# Nanobody substitutions against a UPF0033 domain-containing protein

The target is a UPF0033 domain-containing protein from Pseudomonadota.

Target sequence: MSLDSIPCDLFVDISGTDCAVPFSKLNDAIKVLQPGQTLMAVSKKQALQNDIPAFCRQRQLQMVEQGEIDGQFYFLLKLQSE

Starting nanobody, numbered sequentially: EVQLVESGGGLVQPGRSLTLSCAASGQTISLSWLGWYRQAPGKQRELVAAITYRRTYYADSVKGRFTISRDNAKNSIYLQMNSLRPEDTALYYCAISELYIVSDFRAIPDPYWGQGTQVTVSS

Computed backbone of the complex, before any changes:
């Protein structure tokens, strides 16, 4: 299974920076994300597996799926319907 | 923080080849959208080639002559330009973006840019 096989509307790479920058990139992506669309965020950093669920709670985002493919940690997100 | 440094430009005769290189720092390239643009005098900047996961794009004017590639270990992006023509004369920029629209990845609103490297094709 590869990242290419997971459908999404927007893609954001959050892997390249210190701990504050992944959330800045997520906030920027959420600004263009529309209801019904999905955002895939991907990182090489294992520690984000705990942080992204907390971020989703704080921003009223639904985490549809998360996992790991070939050392890449992915998080499939969408806006909560409320 | 994200810095892109292009190299490999120059003056060449028609029909010859050049390889452009782009060294990236501050961001790993492996998951990003990577592109090469060019801008000839008096023209708008145009996307020449782009690469993501396993998808590539080439402008019709360069298909079959140019090849985009990347080396994730060196964090570098390349453009192999063969069979160069005078019309290829331009300032060439590499570009990187962490965010892109999957269905229309050519519409990148605010990528990081390099400073450009000049390619001049002339007898």
């Amino acid at each position: 299974m590869s990242l290419d096989s997971i459908p999404c509307d927007l893609f954001v790479d959050i892997s390249g920076t210190d701990c504050a920058v992944p959330f800045s990139k997520l906030n920027d992506a959420i600004k263009v994300l529309q209801p019904g669309q999905t955002l895939m965020a991907v990182s090489k950093k294992q520690a984000l597996q705990n942080d992204i669920p907390a971020f989703c709670r704080q921003r009223q985002l639904q985490m549809v799926e998360q996992g790991e493919i070939d050392g890449q940690f992915y998080f499939l997100l969408k806006l909560q319907s409320e | 923080e994200v810095q892109l440094v292009e190299s490999g430009g120059g003056l060449v005769q028609p029909g010859r080849s050049l390889t452009l290189s782009c060294a990236a720092s501050g961001q790993t390239i492996s998951l990003s959208w990577l592109g090469w643009y060019r801008q000839a005098p008096g023209k708008q900047r145009e996307l020449v080639a782009a690469i993501t996961y396993r998808r590539t794009y080439y402008a019709d004017s360069v298909k079959g002559r140019f090849t985009i590639s990347r080396d994730n270990a060196k964090n570098s992006i390349y453009l192999q330009m063969n069979s160069l023509r005078p019309e290829d004369t331009a300032l060439y920029y590499c570009a990187i973006s962490e965010l892109y629209i999957v269905s229309d990845f050519r519409a990148i609103p605010d990528p990081y840019w390099g400073q450009g490297t000049q390619v001049t094709v002339s007898s």

All structures and binding effects here are computed rather than measured.

## CDR3 and CDR1 along the target strand

Binder L99 rests against target V12 and A29. Does the L99A design lose or gain affinity relative to the starting baseline?

Result: It loses predicted affinity. No reliable binding position emerges, perhaps because alanine is too short to cover this nonpolar patch.

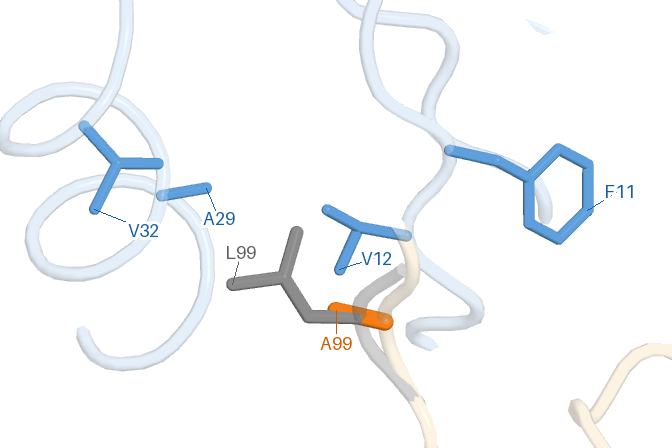
L99A near target V12 and A29, with the old side chain gray, the new one orange and target residues blue. In every panel, a dashed line is a polar contact in that particular model; the discussion ignores those that don't recur across predictions.

Binder L31 touches target D13, V42 and Q72, while binder Y100 meets target F11 through packing and a backbone hydrogen bond. True or false: L31I/Y100V boosts affinity?

Result: False; predicted affinity stays about level, and the baseline stands. The binder shifts, and I31 only grazes target D13. V100 keeps both interactions with target F11, suggesting that neither requires tyrosine.

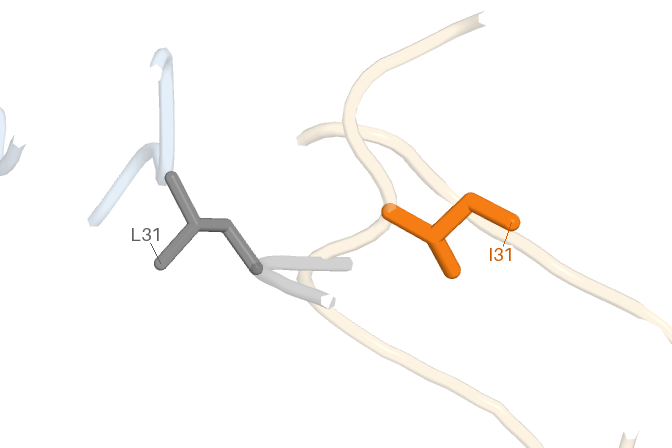
L31I, with the old binder overlaid on the new pose and no target residue near enough to draw.

Binder E98 pairs its backbone with target D13 and forms a salt bridge with target K25. What does E98R do to the strength of the complex?

Result: It greatly strengthens the modelled complex and becomes the baseline. R98 keeps the backbone pairing, forms a salt bridge with target D13, and hydrogen-bonds to the backbone of target D13 and S15. These gains probably outweigh the nearby positive charge of target K25.

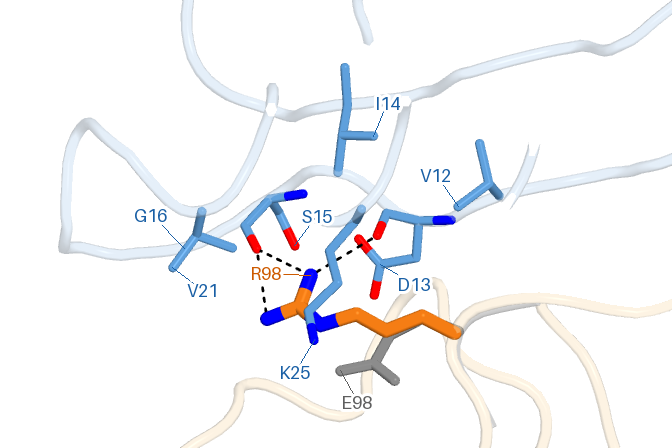
E98R beside target D13, S15 and K25.

## The CDR3 core and neighboring CDR2

Binder R54 forms a salt bridge with target D4, as R98 does with target D13. Is binding diminished in the R54L/R98I design?

Result: Yes, predicted binding is greatly diminished. Both replacements still touch the target, but the salt bridges and side-chain hydrogen bonds vanish. Those losses are the likely cause, though neither substitution is tested alone.

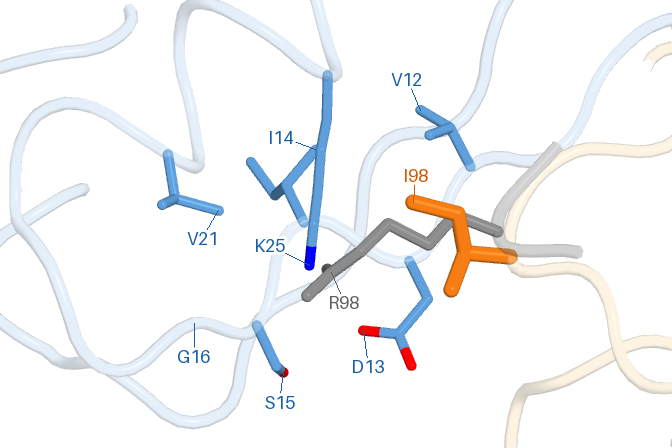
R98I beside target V12, D13 and K25.

Binder L99 still covers target V12 and A29. Would L99N bind better or worse than the baseline?

Result: Far worse in the prediction, with no dependable placement of the binder. Burying a polar amide against nonpolar side chains is probably costly.

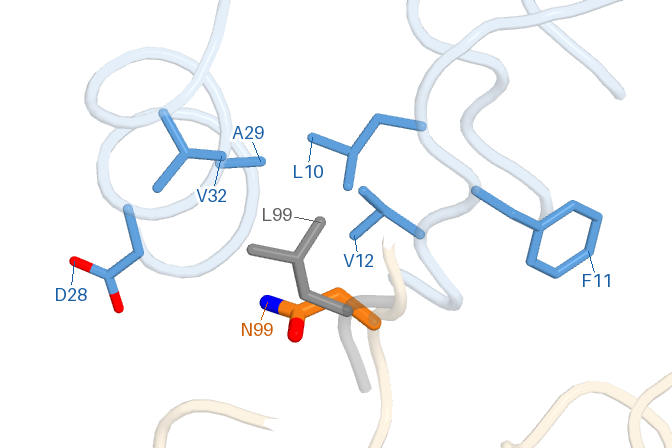
L99N among target L10, V12 and A29.

The side chain of binder R98 bonds to target D13 and S15. Does R98L lose or gain affinity?

Result: It loses a great deal of predicted affinity. Leucine retains the backbone bond to target D13 and contact with target K25, so arginine's advantage seems to lie in its charged, hydrogen-bonding tip.

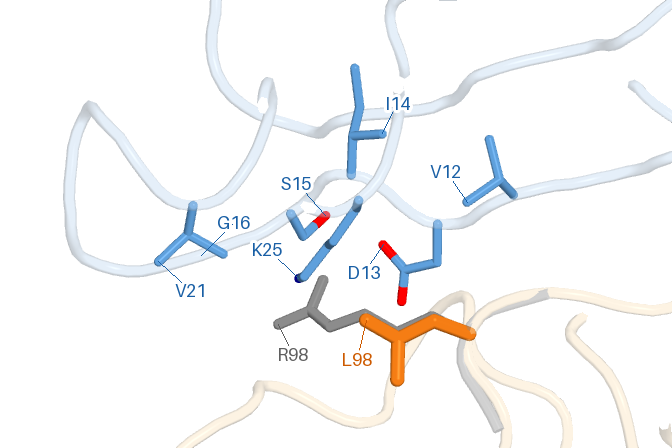
R98L near target D13, S15 and K25.

Binder Y53 lies against target L3 and Q72, and binder R98 engages target D13 and S15. True or false: Y53I/R98D raises affinity?

Result: False; computed affinity is about unchanged, and the baseline stays. I53 touches target L3 and F11, while D98 forms a salt bridge with target K25 despite sitting near negatively charged D13. The bridge, the new packing or both may offset the loss of arginine.

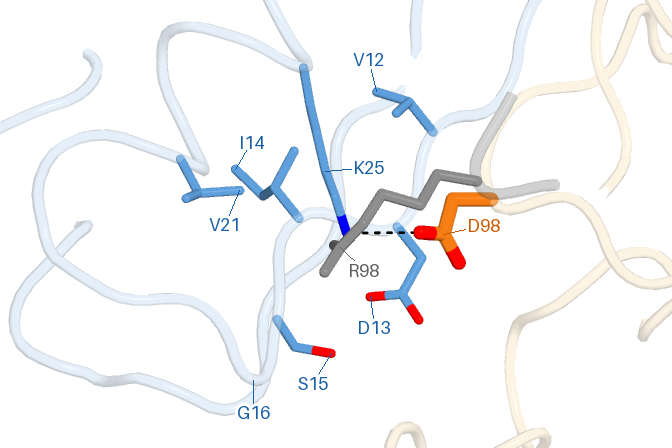
R98D near target D13 and K25.

Binder R98 bonds to target D13 and S15, and its neighbor L99 contacts target V12 and A29. What does R98N/L99V do to the strength of the complex?

Result: It sharply weakens the modelled complex. N98 keeps the backbone pairing but lacks arginine's side-chain bonds, while V99 still reaches target V12 and A29. The lost bonds plausibly matter, and valine's smaller bulk may also contribute.

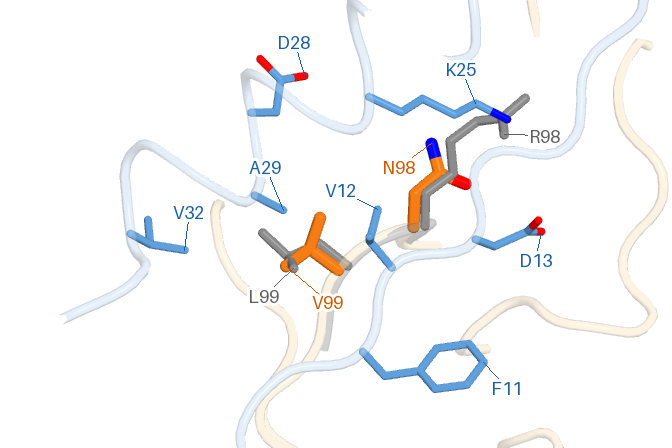
R98N/L99V with target V12, D13, K25 and A29.

Binder Y53 touches target L3 and Q72; binder V102 touches target C8, D9 and L10 and pairs with the D9 backbone. Is binding diminished by Y53L/V102P?

Result: Yes, predicted binding falls steeply, and the binder's placement is uncertain. Proline lacks a backbone amide hydrogen and could disrupt the pairing, although this design does not isolate it.

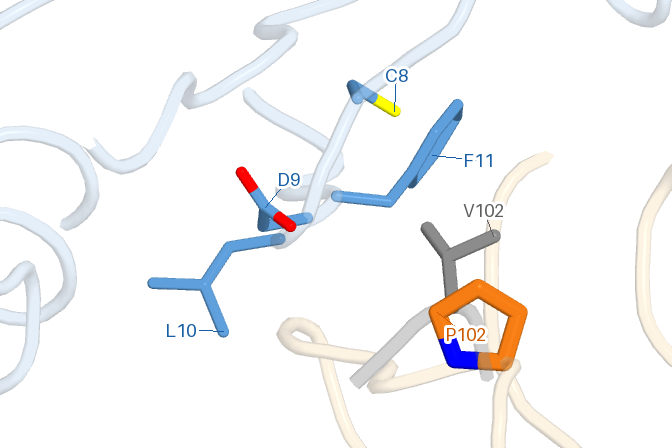
V102P overlaid on the earlier pose, beside target C8, D9 and L10.

Binder Y53 meets target L3 and Q72, while binder L99 meets target V12 and A29. Would Y53R/L99G bind better or worse than the baseline?

Result: Far worse by computation, with no convincing bound arrangement. Removing the side chain at 99 fits the earlier losses there, but the effect of R53 cannot be separated.

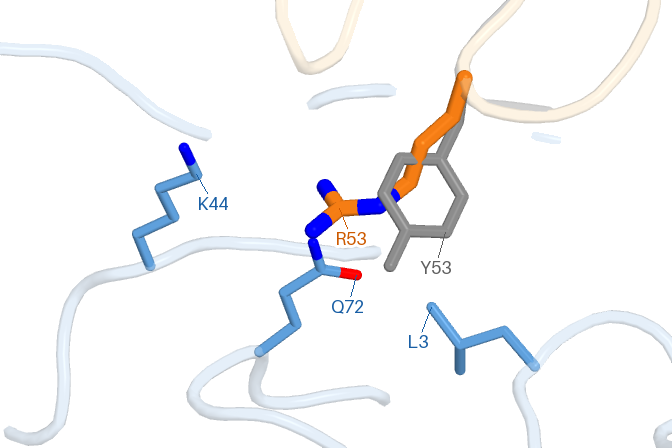
Y53R overlaid on the earlier pose, near target L3, K44 and Q72.

## The flanks of the target strand

In the baseline, binder L31 contacts target D13, V42 and S43. Does L31N lose or gain affinity?

Result: Neither is predicted, so leucine stays. N31 touches target F11, D13 and V42 and hydrogen-bonds to target Q72. Meanwhile, target D13 loses its hydrogen bond with binder S32 and salt bridge with binder R98, so gains and losses may cancel.

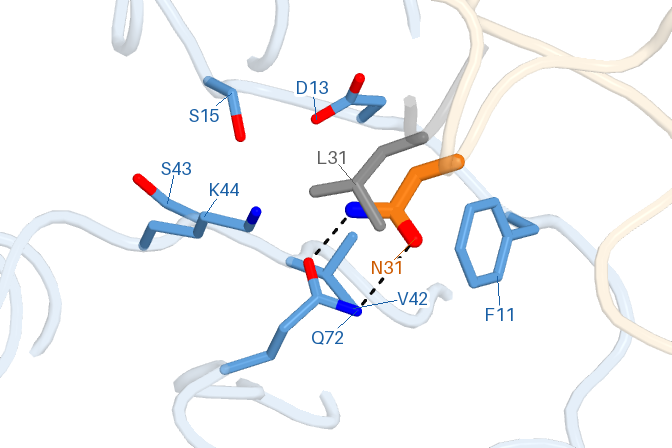
L31N among target F11, D13, V42 and Q72.

Binder I101 only brushes target D9 and L10, and binder V102 lies along target C8 to L10. True or false: I101W/V102R boosts affinity?

Result: True, predicted affinity rises, and both substitutions join the baseline. W101 spreads over target D9, L10, V32 and Q37. R102 keeps the backbone pairing, adds a salt bridge to target D4, and hydrogen-bonds to the backbone of target L3, D4 and I6. Either larger side chain may help by reaching more surface.

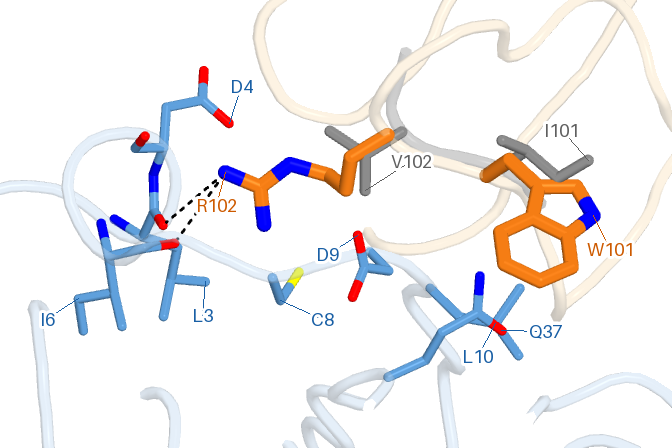
I101W/V102R with target D4, I6, D9, L10 and Q37.

Binder L31 now touches target D13, V42, S43 and Q72, while binder S103 skims target D9. What does L31T/S103K do to the strength of the complex?

Result: It weakens the predicted complex. T31 gains contact with target F11 and a hydrogen bond to D13 but leaves S43 and Q72. Binder K103 hardly engages target D9. Since other replacements at 31 appear tolerated, these contacts do not clearly explain the drop.

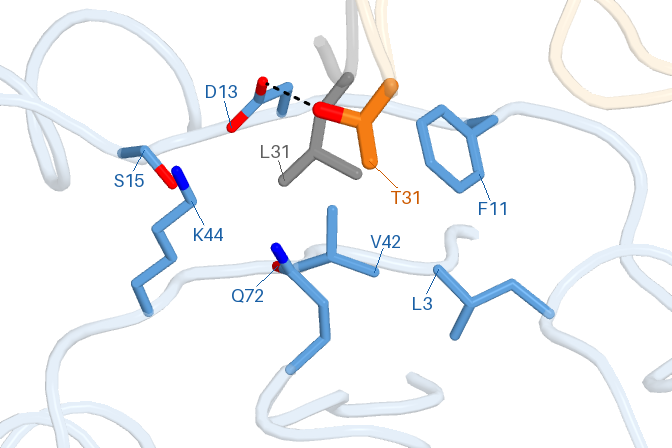
L31T near target F11, D13 and V42.

Binder Y53 touches target L3 and now hydrogen-bonds to target Q72; binder R98 still holds target D13 and S15. Is binding diminished in the Y53F/R98D design?

Result: Yes, computed binding is diminished. F53 contacts target L3, D4 and F11 but loses the Q72 bond, and D98 again pairs with target K25. Losing arginine's bonds may hurt, but the contacts leave unclear why Y53I/R98D holds level against its earlier baseline while this design does not.

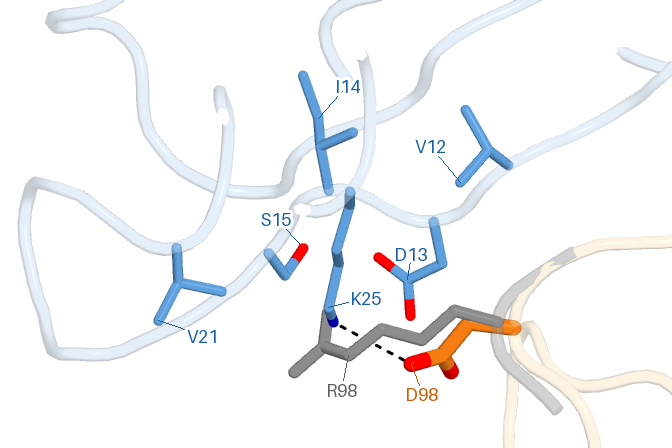
R98D beside target D13, S15 and K25.

Binder Y53 contacts target L3 and Q72, whereas binder P109 has no consistent partner. Would Y53L/P109I bind better or worse than the baseline?

Result: Better in the prediction, making this the baseline. L53 settles against target L3, D4 and F11, and I109 reaches target V32. Binder L99 also gains contact with target D28. Added nonpolar packing is a plausible reason, with neither substitution credited alone.

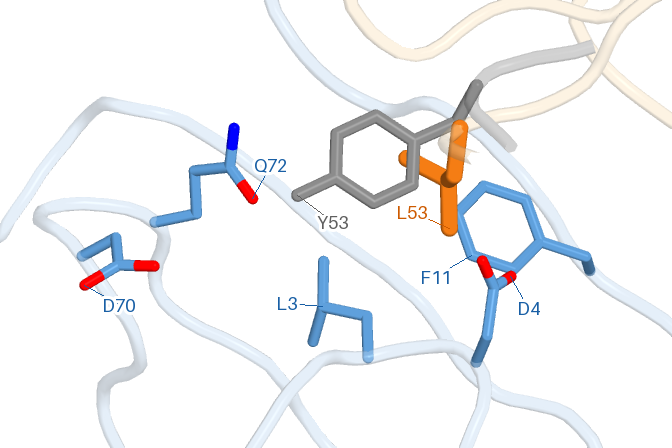
Y53L near target L3, D4, F11 and Q72.

Binder L31 sits against target D13, V42, S43 and Q72. Does L31F lose or gain affinity?

Result: Expected affinity is about the same, so the baseline stands. The ring adds contacts with target F11 and K44, but binder S30 loses its hydrogen bond to K44 and binder R98 its salt bridge to target D13. Broader packing may simply balance these losses.

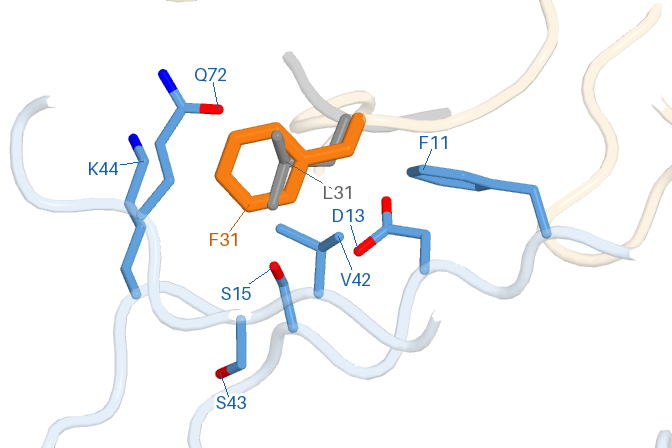
L31F among target F11, D13, V42, K44 and Q72.

## The whole interface

The best design carries Y53L/E98R/I101W/V102R/P109I and is predicted to bind far better than the start, with a confidently modelled interface.

Its sequence: EVQLVESGGGLVQPGRSLTLSCAASGQTISLSWLGWYRQAPGKQRELVAAITLRRTYYADSVKGRFTISRDNAKNSIYLQMNSLRPEDTALYYCAISRLYWRSDFRAIIDPYWGQGTQVTVSS

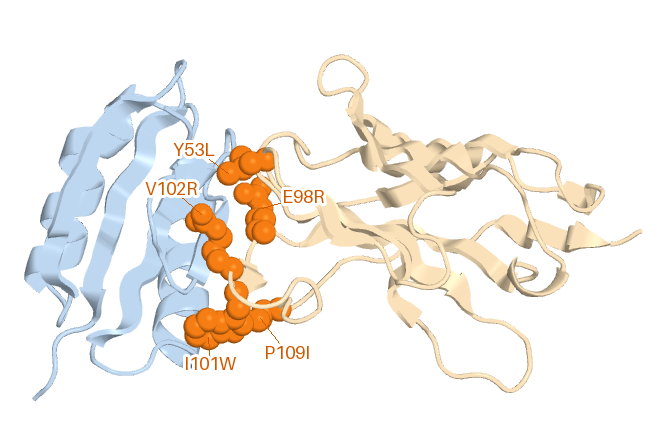
The final complex, with the target pale blue, the binder pale orange and side chains that differ from the start as orange spheres.

The predictions favor a CDR3 whose backbone at 98, 100 and 102 pairs with target D13, F11 and D9, respectively. The clearest side-chain preferences are arginine at binder 98, bonding to target D13 and S15, and leucine at binder 99, covering target V12 and A29.

Around this core, two pairs are favored, each supported only as a pair. Binder W101 and R102 supply a broad ring near target L10 and V32 and a long hydrogen-bond donor near target D4 and I6. Binder L53 and I109 supply aliphatic packing against target L3, F11 and V32. Binder position 31 accepts several side chains, with none predicted to beat leucine.

The predictions argue against small or polar residues at binder 99, uncharged replacements at 98 and, less certainly, proline at 102, where the backbone pairs with the target.